Engineer: A lone tryptophan marks this mostly helical site on a Sulfitobacter phosphorelay protein. The target is MDGRAAGVKDIVGSLPGIEKVRTRFLALLKERQGTIAHHAVTAWHSTDPKEVRNNLESAQNILHKISGTAGSLGFAPLGCAARDCENGIIDHIEGINGNMAAFPQEIINRLDMFISLSQSVLNSKA

The starting minibinder is MKRKSRVTSLAEKIKRLEKFFEERVRDRLAKKETPESQLQEELAFDKELREYFNKNGGGFFFFN

Predicted starting complex, target first:
Amino acid sequence: MDGRAAGVKDIVGSLPGIEKVRTRFLALLKERQGTIAHHAVTAWHSTDPKEVRNNLESAQNILHKISGTAGSLGFAPLGCAARDCENGIIDHIEGINGNMAAFPQEIINRLDMFISLSQSVLNSKA
Amino acid sequence: MKRKSRVTSLAEKIKRLEKFFEERVRDRLAKKETPESQLQEELAFDKELREYFNKNGGGFFFFN
């Protein structure tokens, strides 16, 4: 129970104390979406393949944690979007052996979807 | 009402990511957070989450 009419409480409101855990997850999500964006922007502007890889891996690690926890807290679409981003980054890293200056549009598309869902979740205070 | 029904160009998507990056920098300066303190917060949450579901035995979906 979050004190705002957002329409998400039907799914996870049955467990005792889950509201506190969800609140903490959301607080971390706000920080994590910014950190992910930081890494993506840094990689986007970089012509150093090592810097691109390091930043994409950093974003991947955070996305992995979100994808592993979001569903159990009632944010399954967010978790799926995080997994899609993670997989897109993995495919890029494993499929590219050279200069990463041409950041793949597919990764940007998936990140945009993830950020949109993240904002939707945060605005609903679910 | 409307939820981004138009096709968003790549350039617009990058600008949105840049905005979140700038907001992140602003928040970090205001909070004086370090990468180490953020990592500790995340580890504490992971532990809290495991303990919560171990004790409450979730009925809706249970995971490791």

Analyst: Every structure and binding effect here is computed, not measured. The start has no reliably predicted placement. It is our first template, the best design so far, against which a variant is compared.

Engineer: What does Q38E/E42P/F45M do in the binder's second helix?

Analyst: Predicted affinity falls. Proline may disrupt the helix, but neither design docks convincingly, so contacts offer no explanation.

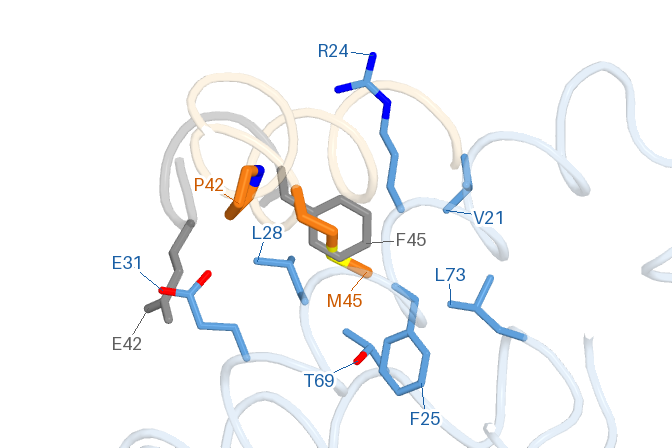
F45M and E42P near target V21, R24, F25 and L28, with old side chains gray, new ones orange and target residues blue. Only one of the repeated predictions is pictured each time, with dashes for its possible hydrogen bonds; the description keeps to bonds found in a majority of the models.

Engineer: And I14V/Y52M/F60L, spanning both helices and the tail?

Analyst: Predicted binding is essentially unchanged. The side chains shrink, and the placement remains uncertain.

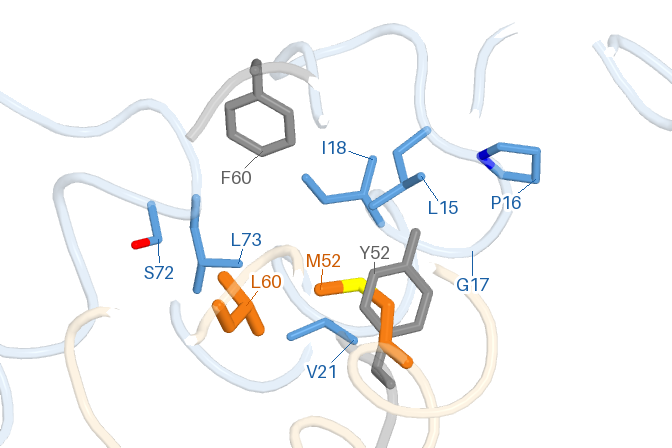
Y52M and F60L near target P16, I18, V21 and L73.

Engineer: What about F20L/R24N in the first helix?

Analyst: Predicted affinity rises sharply, making this the template. A credible complex emerges, with L20 against target Q33, A37 and I115, and N24 against target G34. Smaller side chains may let the helix approach that alanine and glycine surface, though neither replacement is tested alone.

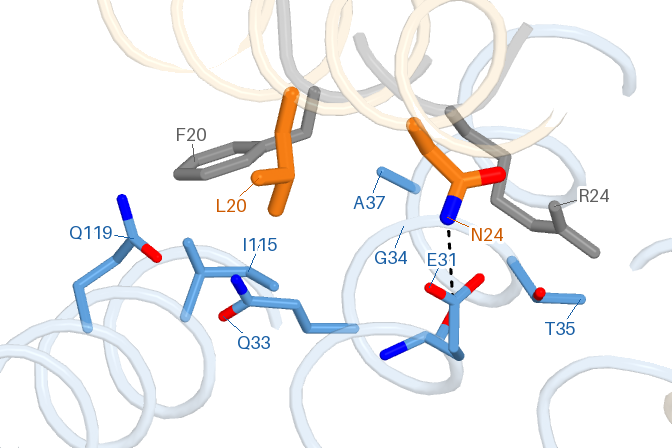
F20L and R24N near target Q33, G34, A37 and I115.

Engineer: How does L17M/E33Q/L49V fare?

Analyst: It scores level with the template. In the first helix, M17 extends beyond target A37 to L111, D112 and I115. Q33, in the connecting loop, removes a negative charge near target E31, while V49 in the second helix only grazes target V21 and T69. These effects may cancel.

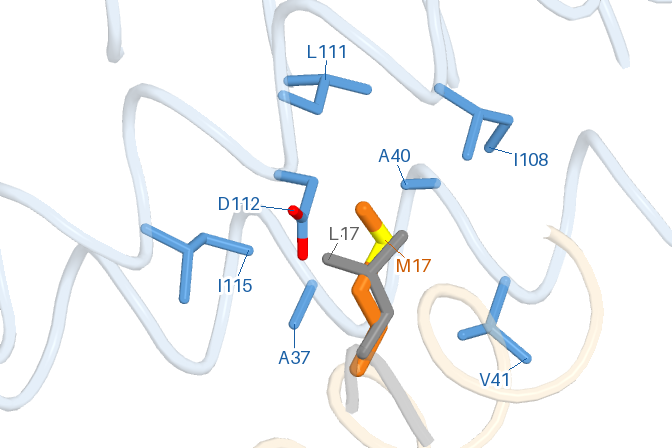
L17M near target A37, L111, D112 and I115.

Engineer: What comes of F21T/F45D, one in each helix?

Analyst: Predicted binding is reduced. T21 loses target A37 but hydrogen-bonds to the H38 backbone. F45 covers target V21, R24, F25 and L28, whereas D45 keeps L28 and forms a salt bridge with R24. Charge is probably a poor substitute on that largely hydrophobic patch.

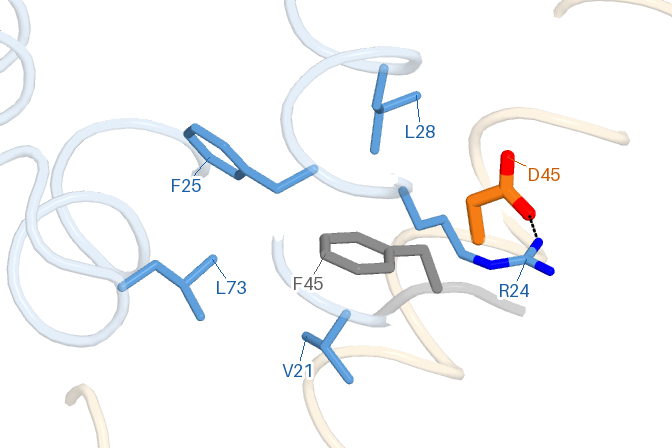
F45D near target V21, R24, F25 and L28.

Engineer: And R16Y/N64D, in the first helix and at the tail's tip?

Analyst: Predicted affinity holds steady. Y16 trades arginine's salt bridge with target D112 for packing on I115 and a hydrogen bond to Q119, perhaps an even exchange. D64 merely brushes target H64, where the asparagine has no lasting contact.

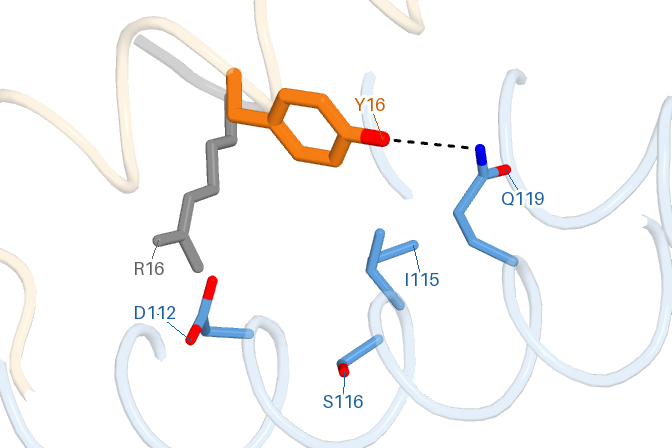
R16Y near target D112, I115 and Q119.

Engineer: What happens with I14L/D46Y/L49G?

Analyst: The variant scores below the template. L14 retains target W44 and I108, but in the second helix Y46 loses the salt bridge to target R32, and G49 loses packing on T69. They now lie by target V41 and H45 in a different binding arrangement, suggesting lost anchors.

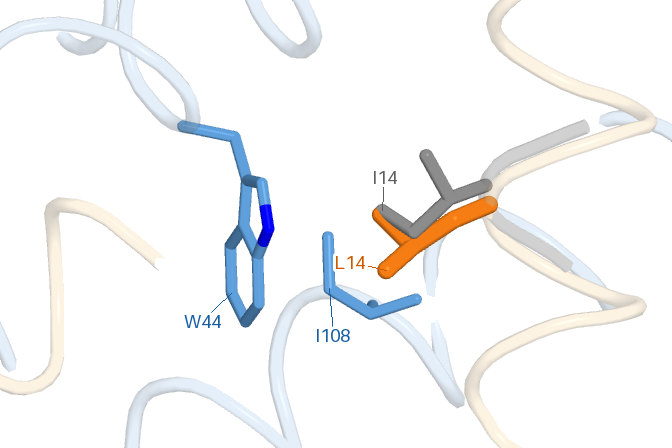
I14L near target W44 and I108.

Engineer: How about R16N/Q38M/E48L, across both helices?

Analyst: Predicted binding is about the same. N16 gives up the bridge to target D112, M38 stays against target E31, and L48 swaps its bridge to target R24 for packing on V21 and R24. Binder D46 also loses target R32, but a new bridge from binder E42 to target K65 may compensate.

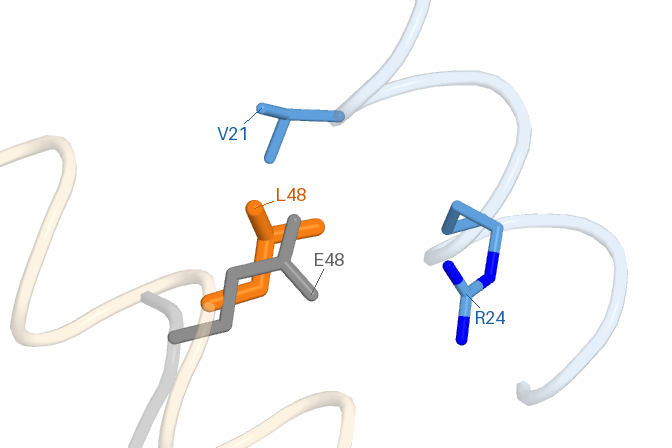
E48L near target V21 and R24.

Engineer: What does E33K/E42H/Y52F bring to the connecting loop and second helix?

Analyst: Predicted binding is improved, and this becomes the template. K33 turns a like-charge pairing with target E31 into a salt bridge. H42 keeps target L28, adds R32 and hydrogen-bonds to E31. F52 stays on target G17, I18 and V21 but loses the hydrogen bond to the P16 backbone. Better pairing with E31 is a plausible cause.

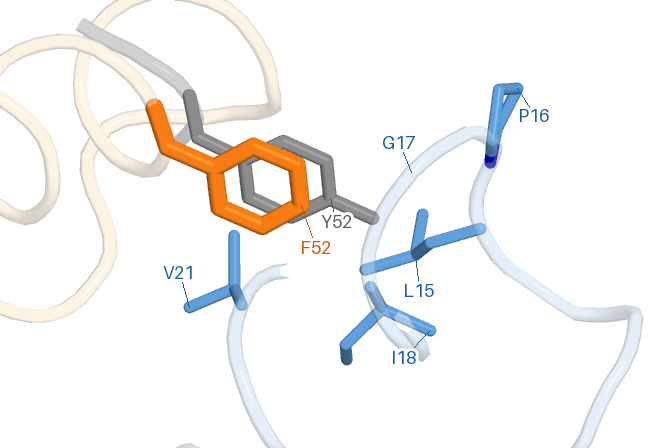
Y52F near target P16, G17, I18 and V21.

Engineer: And K13R/L17V/F45Y?

Analyst: Predicted affinity falls steeply. In the first helix, R13 keeps its hydrogen bond to target N109 but leaves I108, while V17 adds target L111 and I115. Y45 loses target V21 and F25, possibly because its hydroxyl suits that patch poorly. Binder K31 also loses its bridge to target E31.

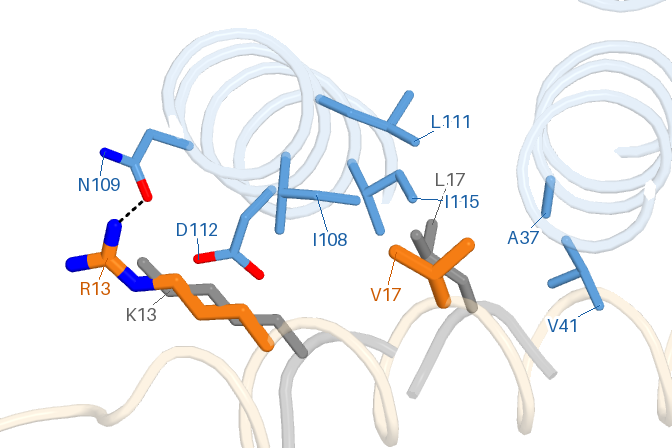
L17V and K13R near target A37, I108, N109 and D112.

Engineer: What about E41K/F45R in the second helix?

Analyst: It scores far below the template and no longer docks reliably. K41 could in principle relieve repulsion from target E31, so the likelier problem is R45, a positive charge in place of a ring that packs on hydrophobic residues and target R24.

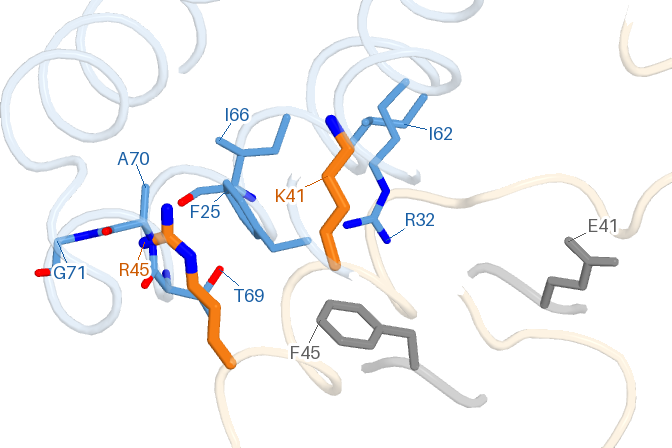
F45R and E41K overlaid on the template's pose, near target F25, R32 and T69.

Engineer: Where does N24A/D46E/F52Y land?

Analyst: Predicted binding is effectively unchanged. In the first helix, A24 still fits against target G34 but loses a hydrogen bond to the E31 backbone. In the second, E46 bridges to target R32 but now only packs on K65, and Y52 hydrogen-bonds to the backbone of target P16 and I18. Gains and losses may balance.

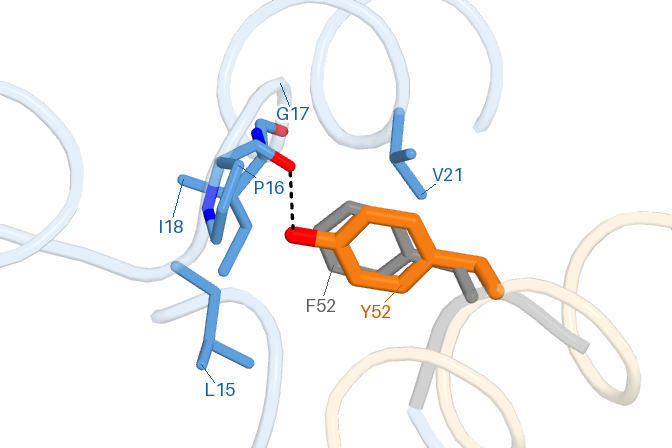
F52Y near target L15, P16, I18 and V21.

Engineer: And F45L/L49F/F53L along the second helix?

Analyst: Predicted binding is greatly reduced. L45 loses target V21, and L53 lets go of target S72 and L73. Although F49 picks up all those residues, the shape of this hydrophobic face seems to matter beyond its overall composition.

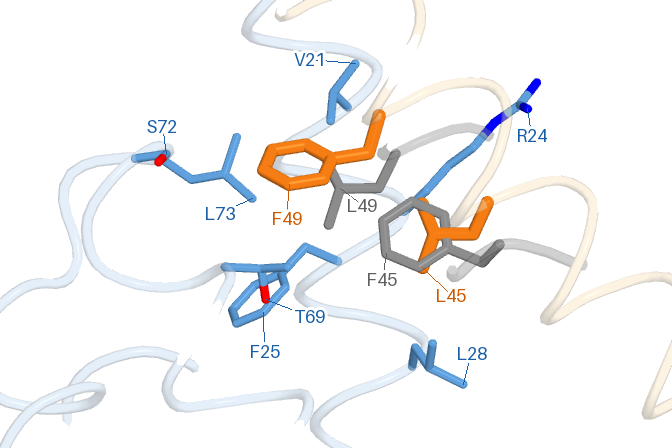
F45L and L49F near target V21, F25, T69 and L73.

Engineer: What follows from R16F/V25K/Q38A?

Analyst: Predicted affinity drops. In the first helix, F16 exchanges the target D112 bridge for packing on I115 and Q119, and position 25 still makes no stable contact. A38, in the second, withdraws from target E31. Binder K31 and K33 lose their bridges to E31 while binder R28 gains one. Since other variants tolerate losing R16, this rearrangement may matter more.

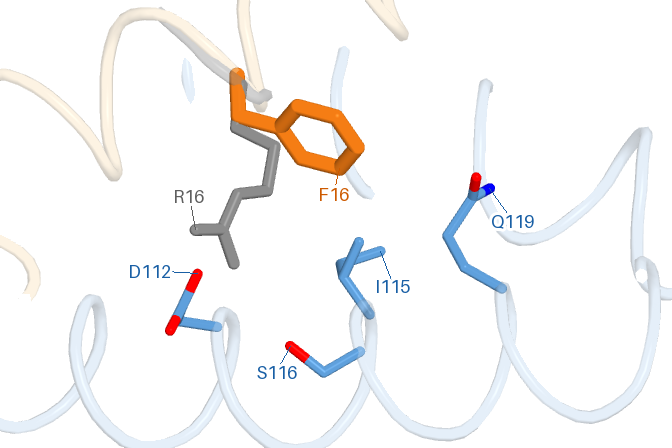
R16F near target D112, I115 and Q119.

Engineer: How does K13E/I14M/F63H compare?

Analyst: It scores below the template. In the first helix, E13 keeps the hydrogen bond to target N109 but leaves I108 and sits near D112, probably repelling it. M14 adds target V41 to W44 and I108. In the tail, H63 loses a backbone hydrogen bond to target H64.

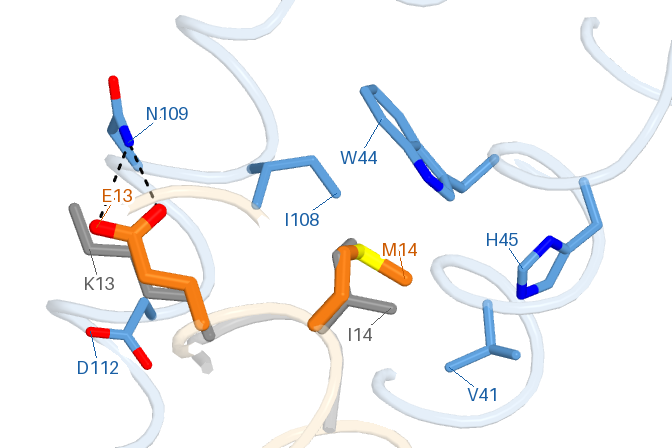
K13E and I14M near target V41, W44, N109 and D112.

Engineer: And L10Q/F21A/F52Y?

Analyst: Predicted affinity rises, so this is the new template. In the first helix, Q10 loosens from target W44, Q105 and I108, while A21 keeps target A37 and H38 with less bulk. Y52 regains backbone hydrogen bonds to target P16 and I18, and binder N56 packs on P16. F52Y also appears in a neutral variant, so the contacts do not settle the cause.

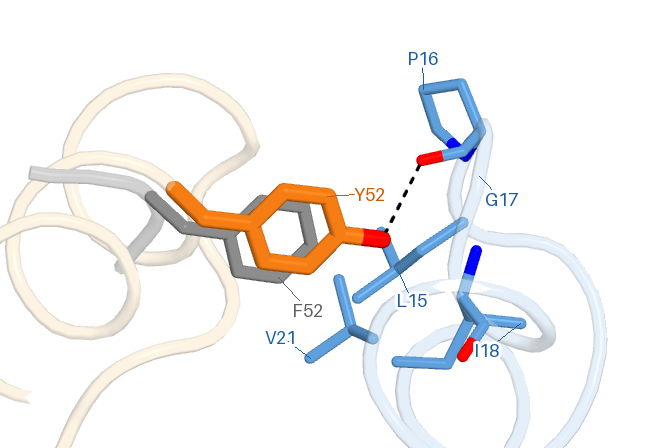
F52Y near target L15, P16, G17 and I18.

Engineer: What does H42M/E48D/F61H do?

Analyst: Predicted binding is sharply reduced. In the second helix, M42 keeps target R32 but loses L28 and the hydrogen bond to E31, while D48 retains the bridge to target R24. In the tail, H61 abandons the ring's packing on target G68 and T69. The losses at 42 and 61 are the likelier causes.

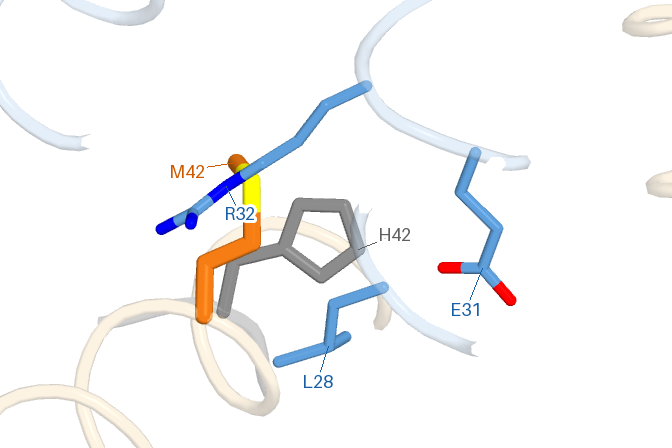
H42M near target L28, E31 and R32.

Engineer: Which design is best overall?

Analyst: The one carrying L10Q/F20L/F21A/R24N/E33K/E42H, with Y52 restored. It scores far above the start and has a confidently predicted interface. Its sequence is MKRKSRVTSQAEKIKRLEKLAEENVRDRLAKKKTPESQLQEHLAFDKELREYFNKNGGGFFFFN

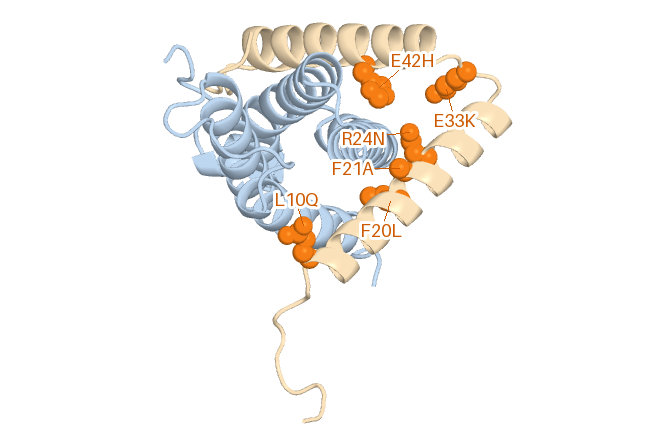
The final complex, with the target pale blue, the binder pale orange and side chains differing from the start as orange spheres.

Engineer: So what does this target want from a binder?

Analyst: With the caution that replacements always come in groups, the predictions favor compact side chains at binder 20, 21 and 24 along target Q33 to H38, and an aliphatic residue at 14 against target W44 and I108. They favor a hydrophobic face of binder F45, L49 and F53 over target F25, L28 and L73, an aromatic ring at 52 by target I18 and V21, and binder F61 over target G68 and T69.

Around that packing, they favor binder K31, K33 and H42 facing target E31, an acid at 46 for target R32, and binder K13 near target N109 and D112. They argue against bulk at both 20 and 24, an acid at 13, glycine at 49 and, most consistently, replacing F45, since every variant that does so scores below its template.